Client: The target is an N-acetyltransferase domain-containing protein. What is the site like?

Consultant: It is a stretch of strands and neighbouring loops, largely polar and rich in acidic side chains, with a few hydrophobic ones among them.

Client: Here is the target sequence: MEIRKYQSNDIKEIAKLFYETVHTINKTDYSKEQLAVWATGDIDITKWDISFQSHHSFVALENDVIVGFGDIDETGYLDRLYVHKNFQGRGIATAICDLLEKEVSVDCIQVHASITAKPFFLKRGYKVIKEQEVERQGVLLTNYLMEKCL

And the starting design, a 94-residue minibinder: MARFAALSEEQQREVRERAEAALELLRDRPDDTYAQLTVVVDRDGRLLFRTGIARGPPLPPDGTFDPEALAERAARPSRRGRTIRFYLFLRRRR

Predicted starting complex, target first:
Amino acid sequence: MEIRKYQSNDIKEIAKLFYETVHTINKTDYSKEQLAVWATGDIDITKWDISFQSHHSFVALENDVIVGFGDIDETGYLDRLYVHKNFQGRGIATAICDLLEKEVSVDCIQVHASITAKPFFLKRGYKVIKEQEVERQGVLLTNYLMEKCL
Amino acid sequence: MARFAALSEEQQREVRERAEAALELLRDRPDDTYAQLTVVVDRDGRLLFRTGIARGPPLPPDGTFDPEALAERAARPSRRGRTIRFYLFLRRRR
Repeated sequence: MEIRKYQSNDIKEIAKLFYETVHTINKTDYSKEQLAVWATGDIDITKWDISFQSHHSFVALENDVIVGFGDIDETGYLDRLYVHKNFQGRGIATAICDLLEKEVSVDCIQVHASITAKPFFLKRGYKVIKEQEVERQGVLLTNYLMEKCL
Repeated sequence: MARFAALSEEQQREVRERAEAALELLRDRPDDTYAQLTVVVDRDGRLLFRTGIARGPPLPPDGTFDPEALAERAARPSRRGRTIRFYLFLRRRR
């Protein structure tokens, strides 16, 4: 497994990974309607590319295939963290998070963790600040505002 | 509250301006929508902001921005040094 900085030509492979992971891994905690608005299958690749370029963004590779990605902004907001559905439980999310946490100059890191991801961040020492619901296309999805101070 | 009050007058003014901008994001949204404004003051005194929007349990009934009356959740201290981090949970007045 290799981890490198995001590049704009990664975006289409990332979009596929994101869609497949949300619709397989997150289905244990979210309804089909919720998954459909979370990962529509048609993300705005221009907006995602711009945000990845403005954040500290990394991809993990196995045999030249992207198997995970994540990004963190300058305020310490961990925006995205996804691991390929077929590569779960191999320490990929841990390796990406270790890098993201080293990249920030602020003292604390914030994440809006899905129900599915909450246990992972708890194990990493994040604490739940608030349970909240976010709205996408009229559908509510539960997440957790969590924080870790380094 | 104590975190906001510890800011300089200039910093407080900038936070209020960003809070007003965050409240504008709530226009045309359901009444139980709130904005979360993350405020970070780095070691050089520079303000960093992030705004989020969510639905959830009622915040204090006052929908007017007032950092002294709104819920504030302080980040815990960091071993790397001192920065100021707090959250403002903002809701529009009806």

How are mutations assessed?

Consultant: Every complex is a prediction, and every outcome comes from scoring its modelled interface, with nothing measured. Each candidate is compared with the baseline, the best design so far.

Client: Take F89W. Phe89, on the binder's third strand, rests against the target's Leu145.

Consultant: That candidate is superior by the score and becomes the baseline. Trp89 reaches both Leu145 and Lys130 of the target, although binder Gln36 loses its hold on Gln110 and Leu145. The larger ring probably covers more nonpolar surface, including the lysine's hydrocarbon stem.

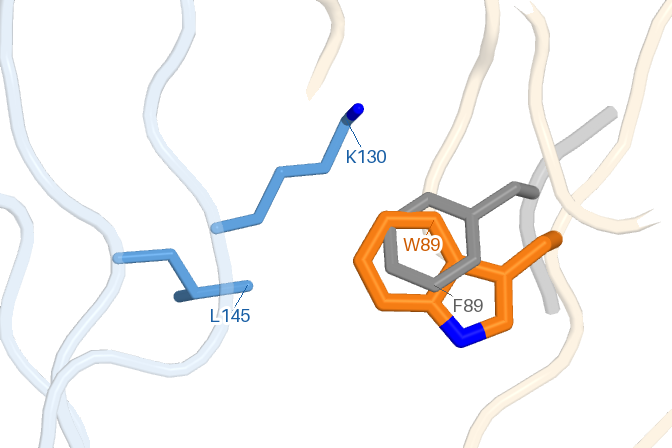
F89W beside target Lys130 and Leu145, with the old side chain gray, the new one orange and target residues blue. The close-ups each come from a single predicted structure, whose polar contacts are dashed; the text follows the consensus of the predictions, so the two can differ.

Client: What about R43Q+R50D? Arg43, in a loop, hydrogen-bonds to the backbone of target Ser105, and Arg50, on the second strand, to target Tyr77.

Consultant: It is far inferior by the score. The binder cannot be placed reliably, so there are no new contacts to describe. Removing two positive charges and adding a negative one plausibly suits this acidic site badly, but neither mutation can be blamed alone.

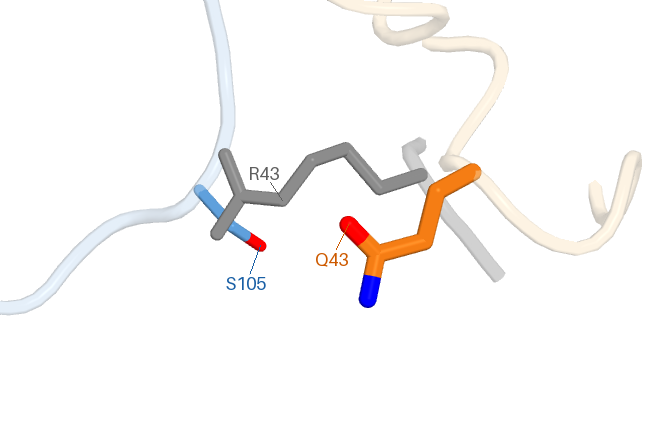
R43Q near target Ser105, with the variant laid onto the earlier design's pose.

Client: And L59V? That loop leucine has no consistent contact with the target.

Consultant: The score is essentially unchanged, so Leu59 stays. Valine makes no lasting contact either, which probably explains the indifference.

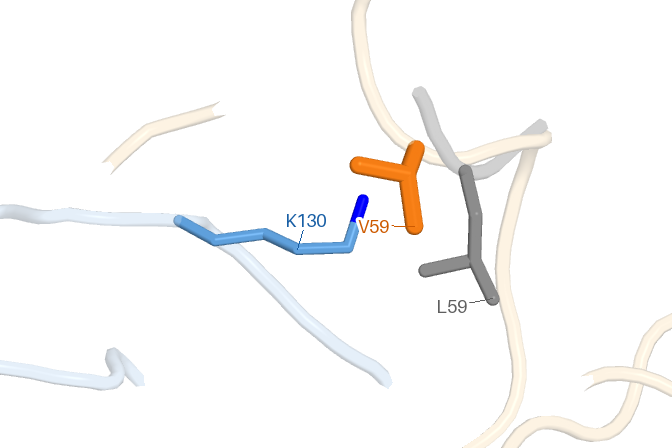
L59V with target Lys130.

Client: Q36I changes a first-strand glutamine that now only grazes target Gln110, His112 and Leu145.

Consultant: By the score, it is far inferior. Ile36 just brushes target Gln132 and Leu145. Such faint contacts don't explain so large a drop, though a branched, nonpolar side chain may fit poorly among polar neighbours.

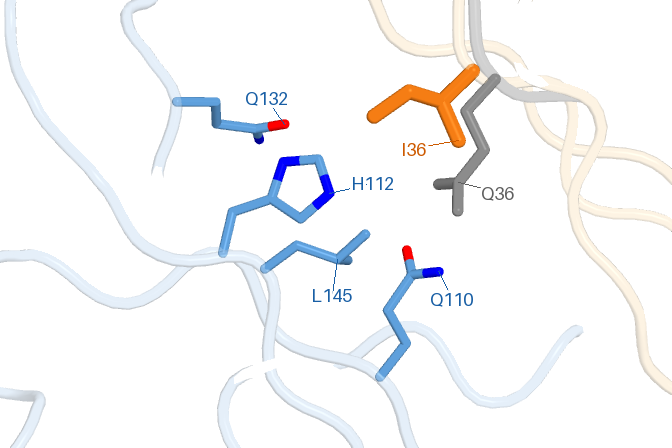
Q36I among target Gln110, His112, Gln132 and Leu145.

Client: How does R46H+T83N fare? Second-strand Arg46 forms a salt bridge with target Glu74, and loop residue Thr83 hydrogen-bonds to target Asp107.

Consultant: It comes out inferior by the score. His46 has no stable partner, and Asn83 only skims target Ser105, Val106 and Asp107. Binder Arg82 now meets Asp107, but that apparently cannot replace two polar links. Their separate costs are unknown.

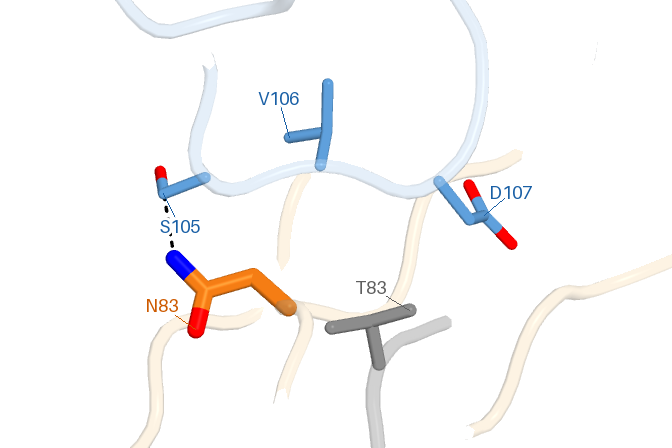
T83N beside target Ser105, Val106 and Asp107.

Client: Consider R85I. On the third strand, Arg85 hydrogen-bonds to the backbone of target Thr75 and lies against Cys108.

Consultant: This one is inferior by the score. Ile85 touches target Cys108 and Gln110, and some contacts appear elsewhere, but the Thr75 bond goes, as do the links from binder Arg46 to Glu74 and binder Arg50 to Tyr77. Those wider losses may outweigh the added packing.

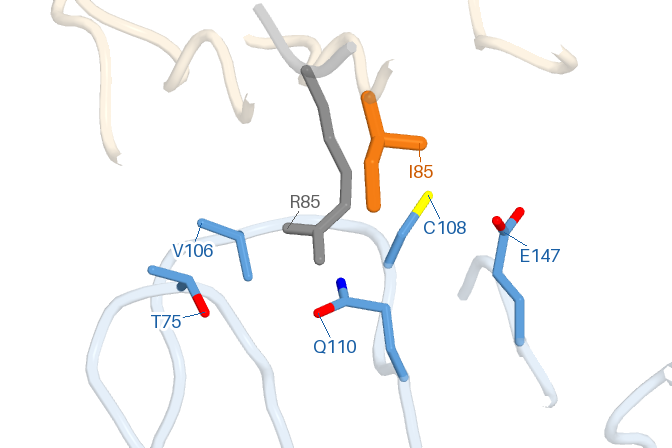
R85I with target Thr75, Val106, Cys108, Gln110 and Glu147.

Client: What of G52D? Gly52, on the second strand, has no regular target partner.

Consultant: Superior by the score, so it joins F89W in the baseline. Asp52 settles against target His112. Binder Gln36 regains its bond to Gln110, while binder Arg50 trades its Tyr77 hydrogen bond for a salt bridge with Asp73 and contact with Thr75. A side chain here probably fills space that glycine leaves empty.

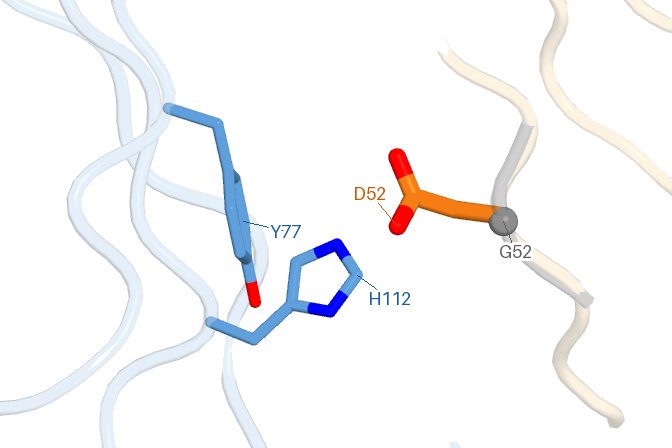
G52D near target Tyr77 and His112.

Client: R76D reverses the charge of a loop arginine lying against target Cys149.

Consultant: The result is inferior by the score. Asp76 keeps no target contact, binder Ser78 lets go of Asp107 and Leu150, and binder Arg50 leaves Thr75. A negative charge may shift this loop away from an acidic target.

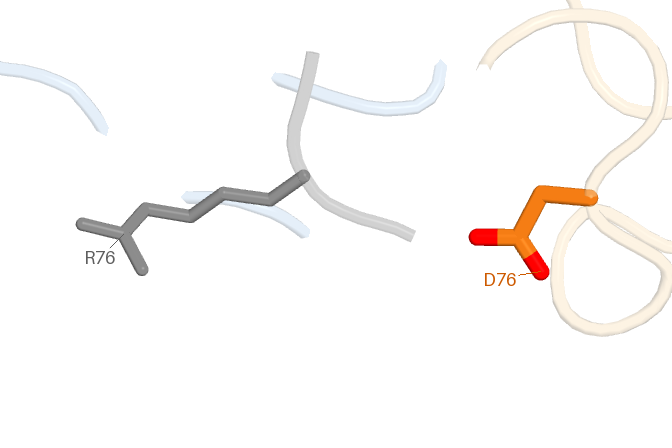
R76D, with the old binder laid onto the new pose.

Client: And D52H+R82K? Asp52 sits against target His112, while loop residue Arg82 lightly touches target Asp107.

Consultant: The pair is about level by the score and is not kept. His52 still meets His112, and Lys82 has no steady partner. Binder Trp89 gains contact with Leu145, while binder Gln36 and Ser78 lose hydrogen bonds. Filling position 52 may matter more than its charge, though the second mutation clouds that inference.

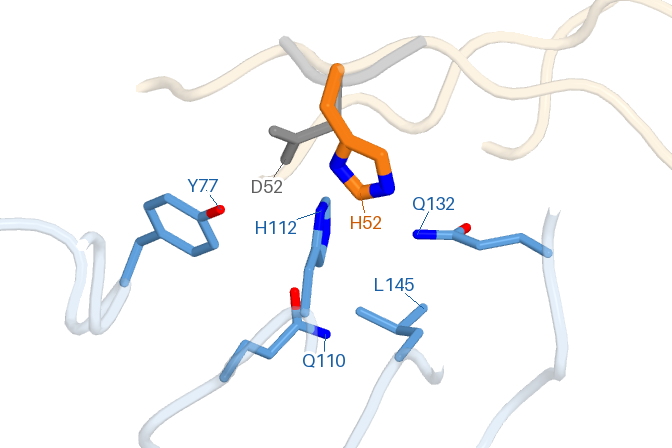
D52H among target Tyr77, Gln110, His112, Gln132 and Leu145.

Client: Y87F removes a hydroxyl on the third strand. Tyr87 lies against target Gln110 and Glu147 and hydrogen-bonds to both.

Consultant: That is far inferior by the score. Phe87 retains only the packing against Gln110. Binder Arg85 picks up Glu147, but the binder's loop loses hydrogen bonds to target Asp107 and Leu150. The hydroxyl seems to anchor the strand on this polar patch.

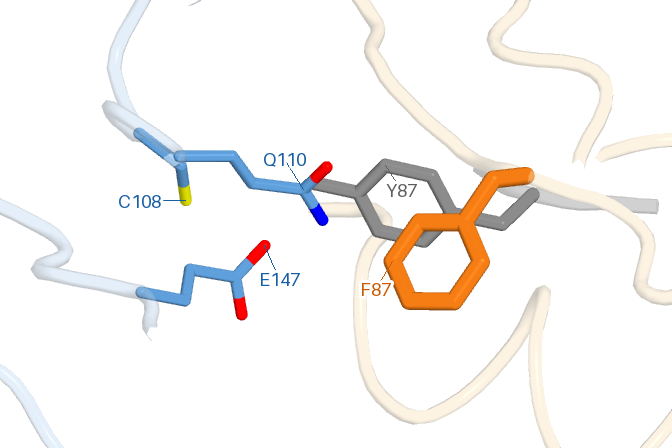
Y87F beside target Cys108, Gln110 and Glu147.

Client: What happens with S78Y? This loop serine touches target Asp107 and hydrogen-bonds to the backbone of Leu150.

Consultant: The score puts it inferior to the baseline. Tyr78 finds no lasting contact, and binder Arg76 and Arg79 release target Cys149 and Leu150, despite gains around target Ser105. The ring may be too bulky for the serine's place.

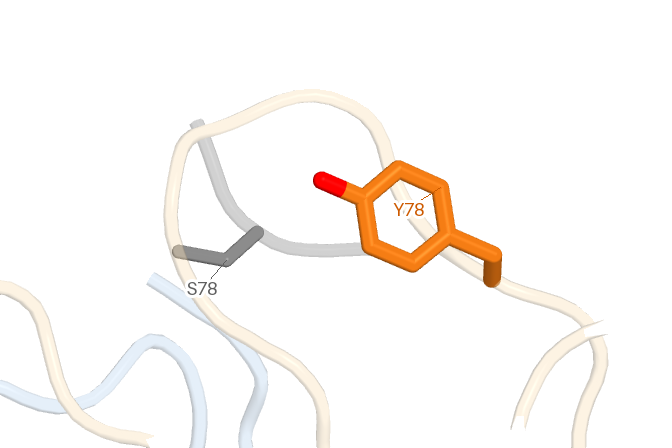
S78Y, with the old binder laid onto the new pose.

Client: How about F49I, where a second-strand phenylalanine just brushes target Thr75?

Consultant: It ranks as inferior by the score. Ile49 makes no consistent contact, and others reshuffle: target Gln110, for instance, bonds to binder Thr38 instead of Gln36. The contacts give no clear cause; perhaps phenylalanine supports the binder's own fold.

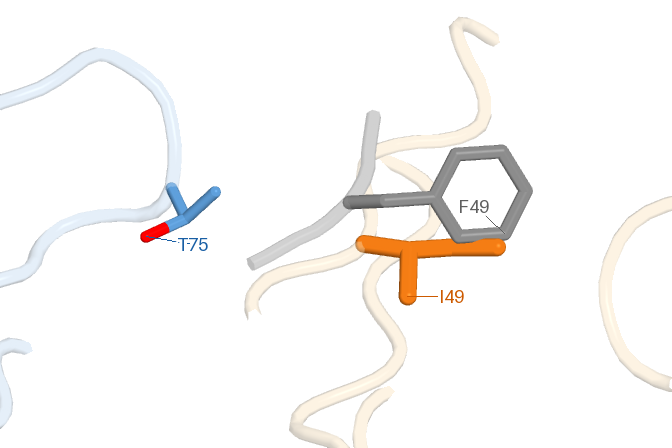
F49I near target Thr75.

Client: Take R76S+R85L. Arg76 touches target Cys149, while Arg85 rests on target Cys108 and bonds to its backbone and that of Thr75.

Consultant: Together they are superior by the score, and both enter the baseline. Ser76 has no stable contact, and Leu85 lies against target Cys108 and Gln110. Binder Arg43 gains bonds to the backbone of Val104 and Ser105, and binder Val40 meets Thr75, although hydrogen bonds to Gln110 and Leu150 are lost.

Isoleucine at 85 reaches the same two residues, so hydrophobicity alone is no explanation. Leucine's shape may fit better, or neutral serine may suit the loop where aspartate does not. Neither mutation is tested alone.

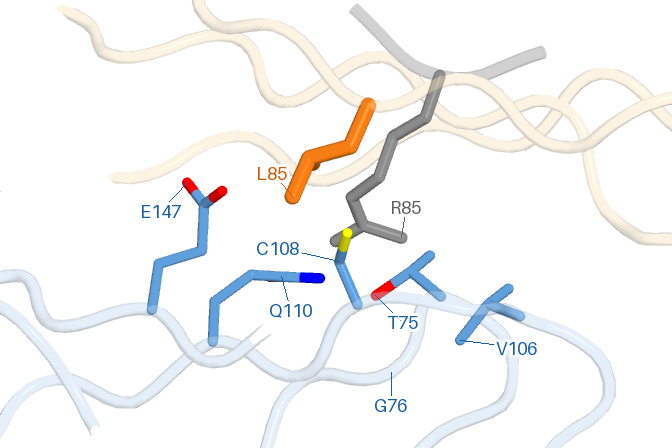
R85L with target Thr75, Val106, Cys108, Gln110 and Glu147.

Client: Y34F+T38K alters the first strand. Tyr34 leans on target Lys130 and hydrogen-bonds to Gln132; Thr38 hardly reaches target Gln110.

Consultant: By the score, this candidate is far inferior. Phe34 keeps Lys130 but loses the Gln132 bond. Lys38 bonds to target Thr75 and Gln110, yet binder Val40 and Arg43 lose their recent gains. The missing hydroxyl, crowding by lysine, or both could be responsible.

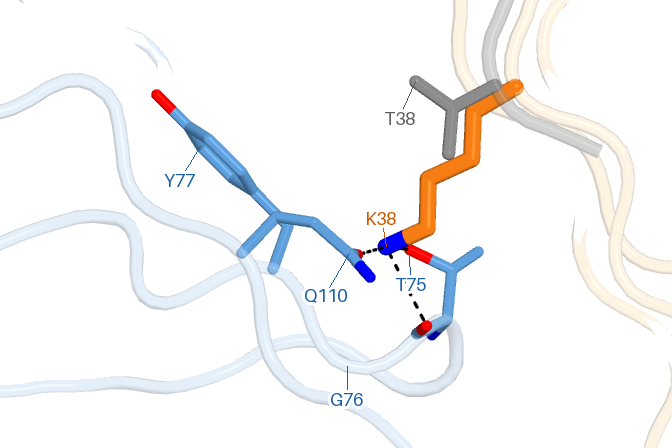
T38K among target Thr75, Gly76, Tyr77 and Gln110.

Client: And A54D? Ala54, on the second strand, sits against target Gln132.

Consultant: It is inferior by the score, and by a wide margin. Asp54 only grazes target Glu133 and Val134, and binder Tyr34 loses its bond to Gln132. A carboxylate is probably unwelcome so near target Glu133 and Glu135, in a spot that accommodates a methyl group.

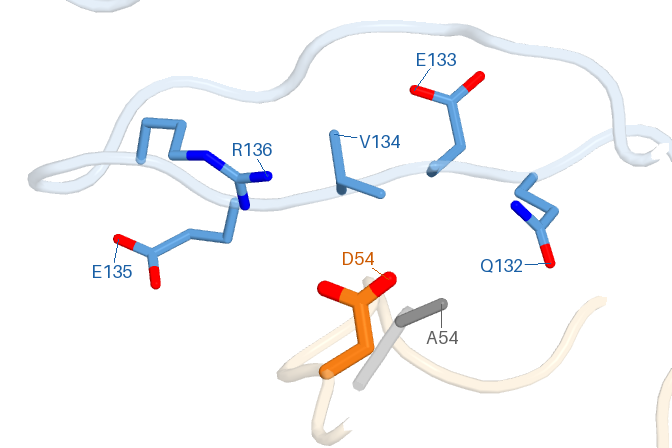
A54D beside target Gln132, Glu133, Val134, Glu135 and Arg136.

Client: Which design is best overall?

Consultant: The one carrying F89W+G52D+R76S+R85L, far superior to the start by the score and with a confidently predicted interface. Its sequence is: MARFAALSEEQQREVRERAEAALELLRDRPDDTYAQLTVVVDRDGRLLFRTDIARGPPLPPDGTFDPEALAERAASPSRRGRTILFYLWLRRRR

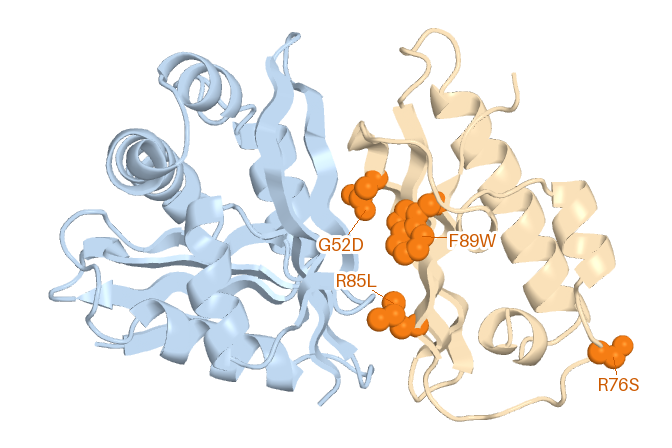
The final complex, with the target pale blue, the binder pale orange and side chains that differ from the start as orange spheres.

Client: So what does this target want from a binder?

Consultant: The predictions favor three strands that combine packing with well-placed polar groups. On the third, that means a large aromatic at 89 against target Ile129 and Lys130, and tyrosine at 87 bonding to Glu147. Leucine at 85, over Cys108 and Gln110, is supported only together with Ser76. On the second, position 52 favors a side chain that reaches target His112, and 54 does better small and uncharged. On the first, the predictions support keeping Gln36 and, less certainly, Tyr34 with its bond to target Gln132.

Around these, binder Arg43, Arg46, Arg50 and Arg55 pair with target Asp107, Glu74, Asp73 and Glu135 respectively, and binder Thr83 bonds to Asp107. The models argue against stripping those polar links, placing aspartate at 54 or 76, adding bulk at 78, removing the hydroxyl at 87, or putting isoleucine at 36, 49 or 85. New contacts alone do not ensure better predicted binding, because they often come at the expense of existing ones.